Designing a nanobody against a sigma 54 modulation/S30EA-like ribosomal protein

The surface this binder covers is a stretch of β-strands with neighboring loops and one side of a helix. It belongs to a sigma 54 modulation/S30EA-like ribosomal protein from Pseudomonadota, possibly a single domain of it.

Target sequence: MRIKISTDNSMDGSEGLANAIRDLVQNELTNLEDHISSIEVHLSNPVGGTKGETEKHCMLEARLKGQKPTVVTHTALTAEQAAKGAASKMKSSLGSILGKQGDDHQSIRGDLEG

Starting nanobody (VHH): QVQLVESGGGLVQAGDSLRLSCAASGRTFSIVLMAWFRQAPGKEREFVAAILWNSDSTYYADSVRGRFTISKDNAKNTVNLRMNSLKSEDTAIYYCAANIATTIPMSDLEGQVDYWGQGTQVTVSS

All structures and binding outcomes here are computed predictions, and none has been measured. Residues are numbered sequentially along each chain, without an antibody numbering scheme. Each candidate makes its substitutions in the nanobody and is compared with the best design so far, initially the starting sequence, which has no reliably modelled position on the target.

Should Ser107→Ala be considered a gain-of-binding variant? Yes, it is predicted to gain binding. The nanobody now settles into a definite pose, with this CDR3 residue against the target's Lys68. A methyl group plausibly suits the hydrocarbon part of lysine better than a hydroxyl does. Ala107 is carried forward.

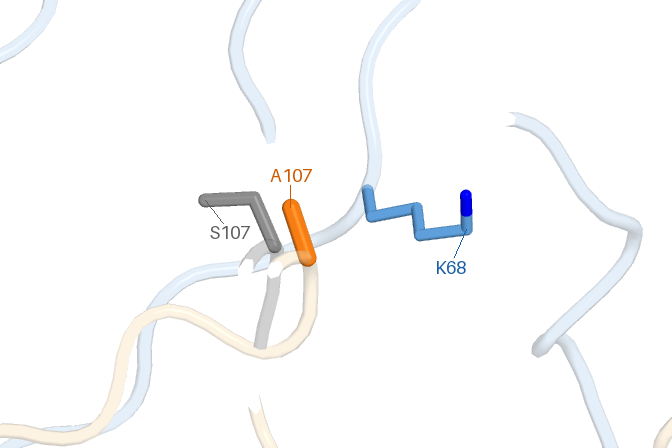
Ser107→Ala beside the target's Lys68, with the old side chain gray, the new one orange and target residues blue. In every panel, a dashed line is a polar contact in that particular model; some don't hold up in repeat predictions, and the text doesn't count them.

What is the expected affinity change for Pro105→Gln? An increase. In CDR3, proline only grazes the target's Pro69, Thr70 and Ile97, whereas glutamine hydrogen-bonds to Ser93 and rests against Ile97 on the helix. That reach seems to outweigh lost packing by the binder's Met106 and Ala107. Gln105 is kept.

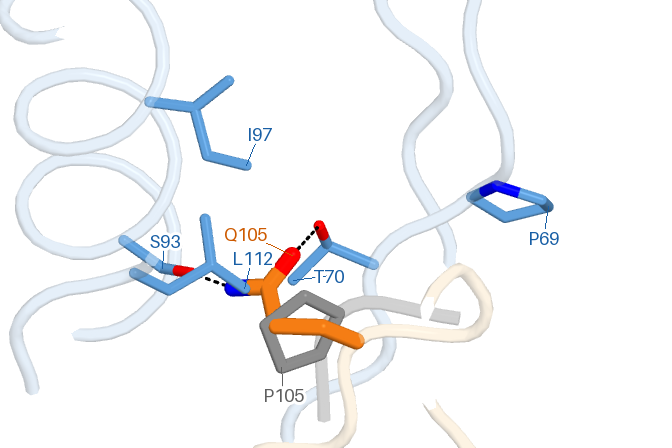
Pro105→Gln with the target's Pro69, Thr70, Ser93 and Ile97.

How does Gln105→Ala look for binding? Poor; predicted binding deteriorates. Alanine gives up both helix contacts and merely brushes the target's Pro69 and Thr70, supporting the idea that glutamine's length and amide matter. Gln105 stays.

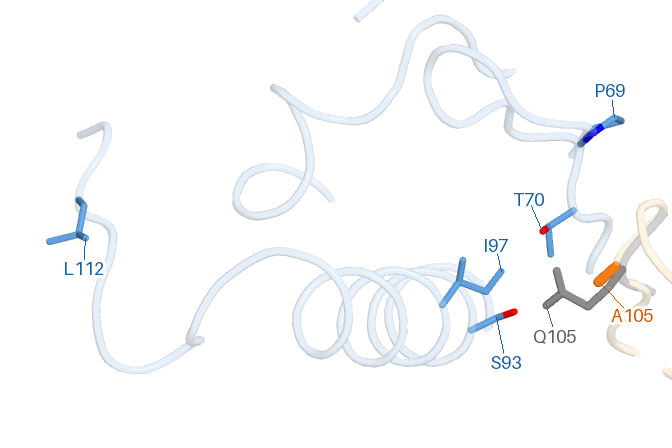
Gln105→Ala with the target's Pro69, Thr70, Ser93 and Ile97.

If we swap in Thr102→Asp, does the binder hold onto the target any differently? Not really; the modelled hold is much as before. This CDR3 position keeps its backbone hydrogen bond with the target's Thr73 and adds packing and a salt bridge with Lys89. The charge pair may only repay the cost of shedding water. Thr102 stays.

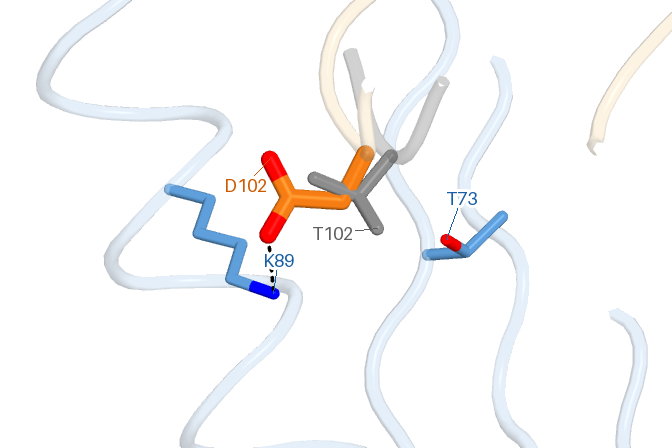
Thr102→Asp with the target's Thr73 and Lys89.

Does Ala107→Asp make the association less stable? Yes, it is predicted to become less stable. Both residues only skim the target's Lys68, and no salt bridge forms. The contacts do not explain the loss, though an unpartnered charge could be costly. Ala107 stays.

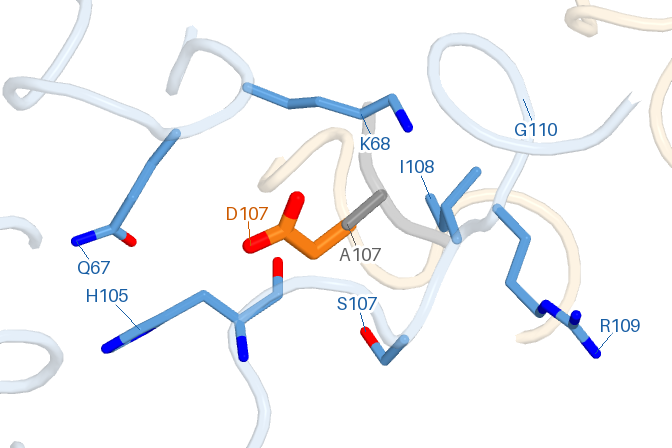
Ala107→Asp near the target's Gln67 and Lys68.

What does Thr103→Tyr do to binding? It greatly weakens predicted binding. Threonine, in CDR3, sits against the target's Val72; with tyrosine, no dependable pose emerges. The ring may be too large for the site. Thr103 stays.

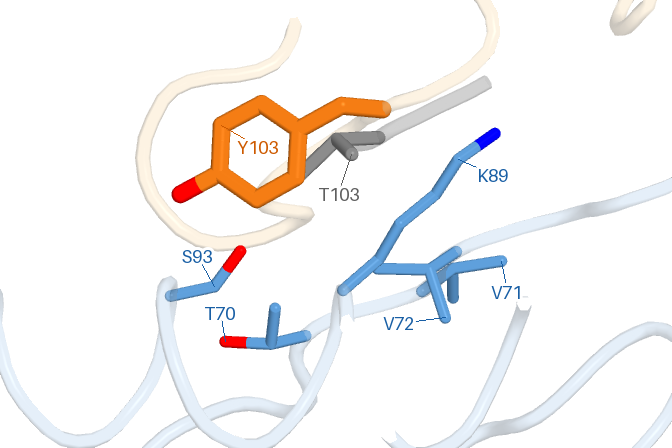
Thr103→Tyr with the target's Val72, Lys89 and Ser93.

Should Phe29→Leu be considered a gain-of-binding variant? No, it is predicted to be neutral. Phenylalanine, in CDR1, has no consistent target contact. Leucine reaches the target's loop residue Val47, but that touch apparently adds little. Phe29 stays.

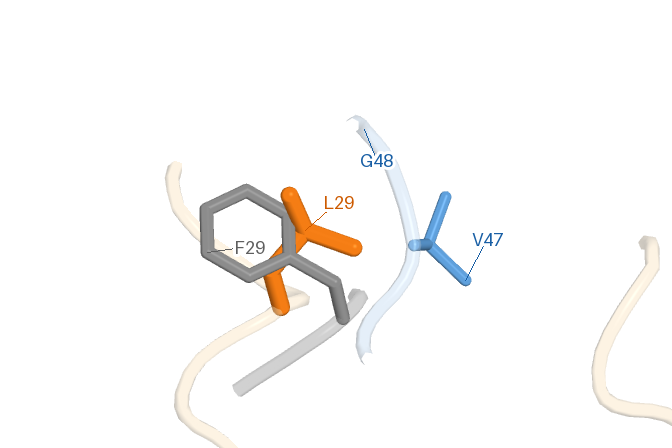
Phe29→Leu near the target's Val47 and Gly48.

What is the expected affinity change for Met106→Ile? None to speak of. Either CDR3 residue lies against the target's Pro69 and shares a backbone hydrogen bond with it, so the two hydrophobic side chains seem interchangeable. The binder's Ala107 also regains packing against Lys68, but the substitution is not kept.

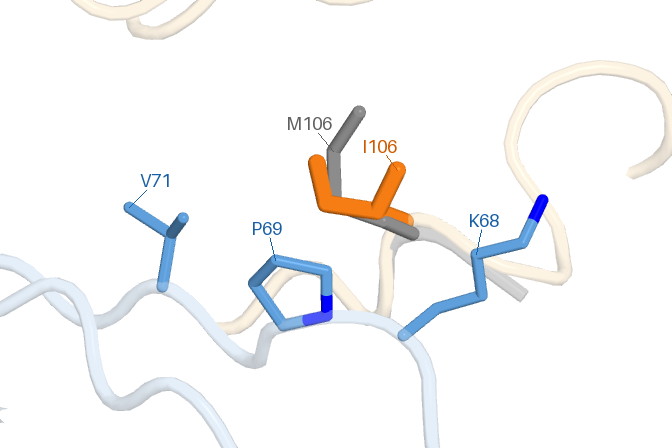
Met106→Ile with the target's Lys68, Pro69 and Val71.

How does Gln105→Trp look for binding? Very poor; predicted binding deteriorates sharply. Glutamine's contacts with the target's Ser93 and Ile97 give way to an uncertain pose. Size alone evidently cannot substitute for a slender, flexible, polar side chain. Gln105 stays.

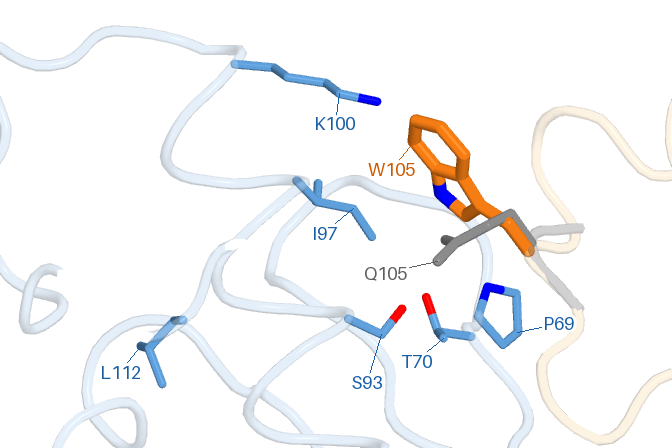
Gln105→Trp with the target's Ser93, Ile97 and Lys100.

If we swap in Thr103→Gly, does the binder hold on any differently? Yes, it is predicted to lose much of its hold. The model can no longer place it reliably. Glycine has no side chain to meet the target's Val72 and may also loosen the loop, so avoiding bulk is not enough. Thr103 stays.

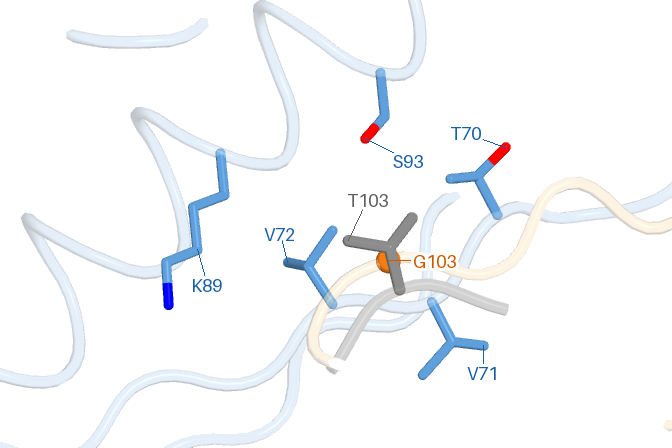
Thr103→Gly with the target's Thr70, Val71 and Val72.

Does Thr103→Trp make the association less stable? Yes, far less stable in the prediction. Threonine's fit against the target's Val72 again gives way to an unresolved pose. As with tyrosine, crowding is a likely cause. Thr103 stays.

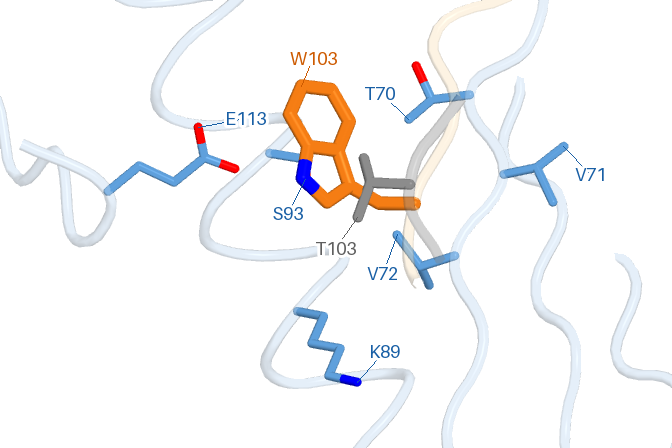
Thr103→Trp with the target's Val72, Lys89 and Ser93.

What does Ser55→Ala do to binding? Nothing notable; computed binding holds steady. Serine, in CDR2, makes no lasting contact, while alanine meets the target's His42, and the binder's Ala107 settles against Lys68. These additions seem too small to matter. Ser55 stays.

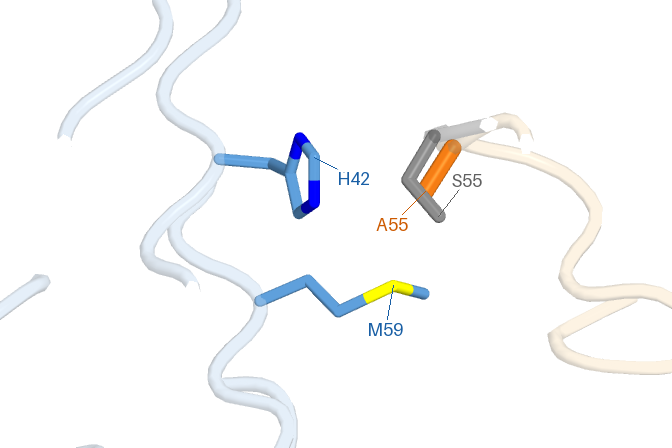
Ser55→Ala with the target's His42 and Met59.

Should Thr103→Val be considered a gain-of-binding variant? No, predicted binding is about level. Valine keeps the contact with the target's Val72 and also touches Lys89. Since it resembles threonine in shape, the site appears to need a small β-branched side chain more than a hydroxyl. Thr103 stays.

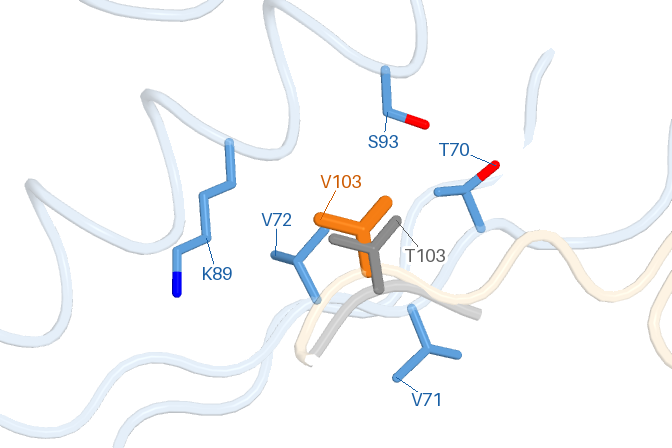
Thr103→Val with the target's Val72 and Lys89.

What is the expected affinity change for Phe29→Ile? Essentially none. Where phenylalanine makes no regular contact, isoleucine just grazes the target's Pro46, and the binder's Ala107 again meets Lys68. Position 29 looks peripheral, and phenylalanine stays.

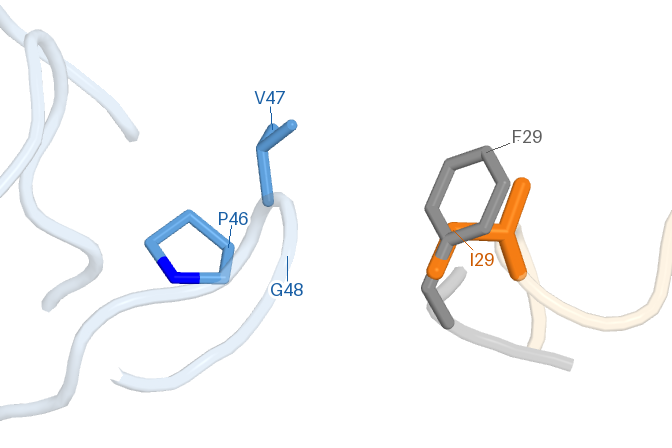
Phe29→Ile near the target's Pro46 and Val47.

How does Ser57→Lys look for binding? Very promising: predicted binding improves greatly. Serine, in CDR2, hydrogen-bonds to the target's Glu61, whereas lysine forms salt bridges with both Glu40 and Glu61. The pose shifts: the binder's Asn54 gains a hydrogen bond to the backbone of the target's Val47, framework Asn74 packs against that valine, and the binder's Tyr59 leaves the target's Pro69. A long, positive side chain between two acids probably anchors this arrangement. Lys57 is carried forward.

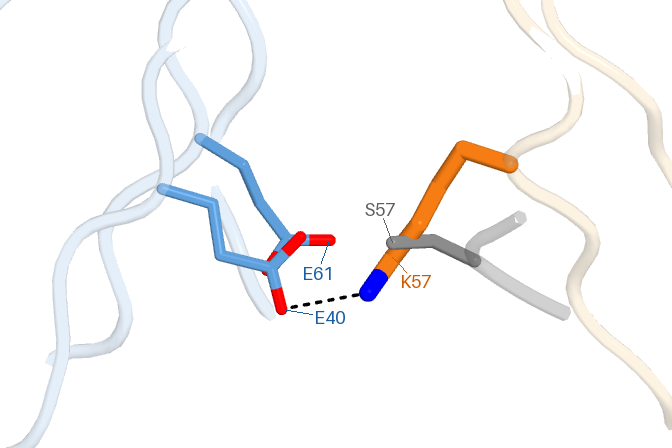
Ser57→Lys with the target's Glu40 and Glu61.

If we swap in Asn54→Leu, does the binder hold on any differently? Yes, its modelled hold weakens. At this CDR2 position, leucine still touches the target's His57 but loses both the hydrogen bond and the packing with Val47, which the binder's Asn74 also leaves. Though similar in size, leucine has no amide to secure that loop, which likely explains the loss. Asn54 stays.

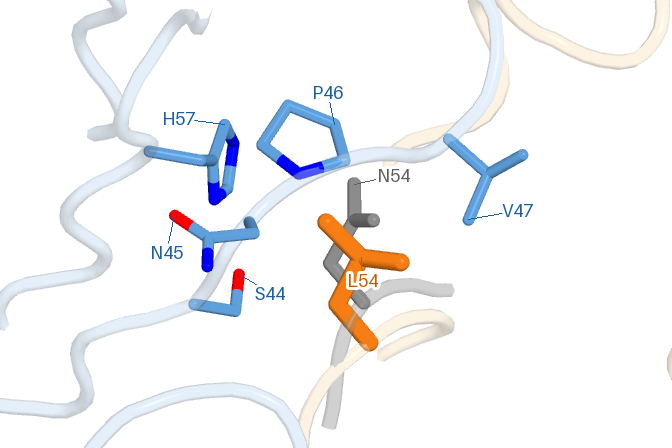
Asn54→Leu with the target's Ser44, Val47 and His57.

Does Ala107→Ile make the association less stable? Yes, it is predicted to be much less stable. Both residues lie against the target's Lys68, so the contacts offer no explanation. Taken with serine and aspartate, the result suggests a preference for a side chain both tiny and nonpolar. Ala107 stays.

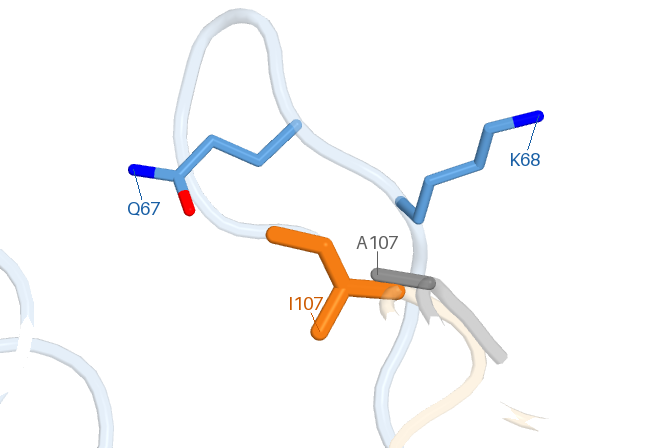
Ala107→Ile with the target's Gln67 and Lys68.

What does Leu52→Met + Ser55→Ala + Thr102→His do to binding? It strengthens predicted binding. In CDR2, Met52 covers the target's Met59 and Val71 as leucine does. Position 55, touching the target's His42 in this pose, now also meets Met59, as does the binder's Lys57. His102 keeps the backbone bond with the target's Thr73 and trades a hydrogen bond to Lys89 for another to Thr73. Fuller packing around Met59 may help, but no single substitution can be credited, and Ser55→Ala alone is neutral in the earlier background. All three are kept.

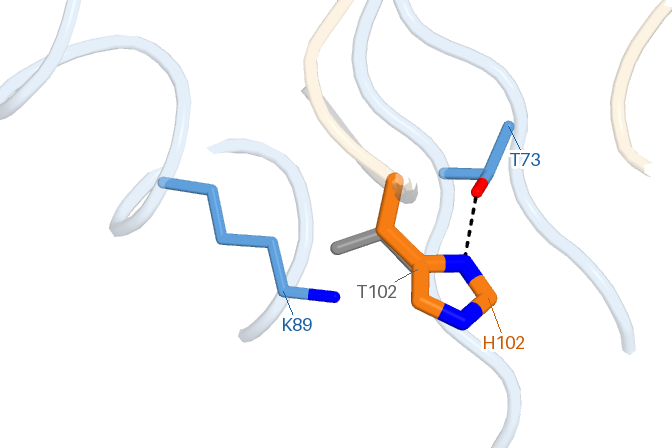
Thr102→His with the target's Thr73 and Lys89.

Should Ala55→Tyr + Lys57→Arg + Ala107→Ile be considered a gain-of-binding variant? No, it is predicted to lose binding heavily. Tyr55 adds the target's Cys58 to its contacts with His42 and Met59. Arg57 keeps the Glu61 salt bridge, loses the one with Glu40 and approaches the target's like-charged Arg63. Ile107 only brushes the target's Gln67, Lys68 and Pro69, and the binder's Asn54 loses contact with Ser44 and His57. Ile107 is already harmful alone, so the share of the other two is unclear. None is kept.

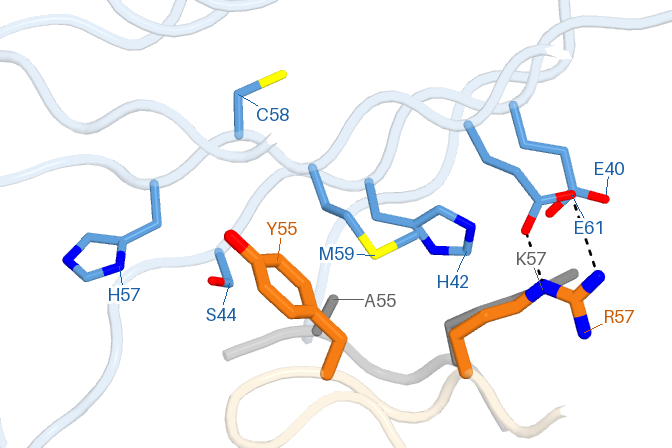
Lys57→Arg and Ala55→Tyr with the target's Glu40, His42, Met59 and Glu61.

The best design overall carries Leu52→Met + Ser55→Ala + Ser57→Lys + Thr102→His + Pro105→Gln + Ser107→Ala. It has a confidently modelled interface and is predicted to bind far better than the start.

Final sequence: QVQLVESGGGLVQAGDSLRLSCAASGRTFSIVLMAWFRQAPGKEREFVAAIMWNADKTYYADSVRGRFTISKDNAKNTVNLRMNSLKSEDTAIYYCAANIAHTIQMADLEGQVDYWGQGTQVTVSS

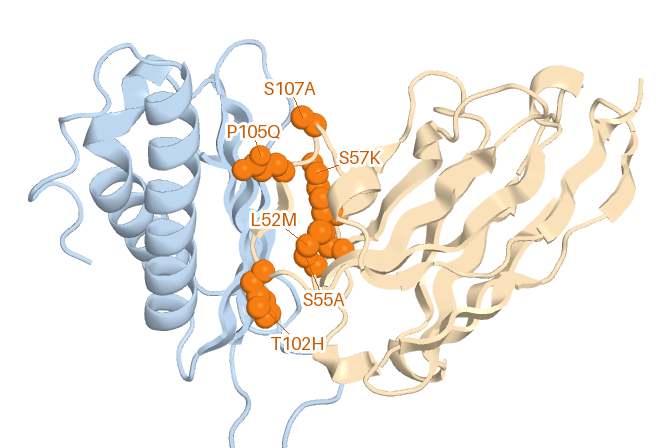
The whole final complex, with the target pale blue, the binder pale orange and side chains that differ from the start as orange spheres.

The predictions favor a binder that grips this target with two loops. In CDR2, they favor lysine at 57 to pair with the target's Glu40 and Glu61, and asparagine at 54 to hydrogen-bond to the Val47 backbone. The binder's Met52 and Ala55 provide nonpolar cover for the target's Met59, and its Tyr59 hydrogen-bonds to Glu61.

In CDR3, the backbone at 102, 104 and 106 hydrogen-bonds to the target's Thr73, Val71 and Pro69, much like an added strand. Position 103 wants threonine or valine against the target's Val72. Position 105 does best with glutamine, which reaches the target's Ile97, although its Ser93 bond is not seen in the final model. Alanine is favored at 107, while 29, 102 and 106 tolerate some variety.

The predictions argue against glycine or large aromatics at 103, proline, alanine or tryptophan at 105, polarity or bulk at 107, and leucine at 54. An extra contact alone often brings no predicted gain.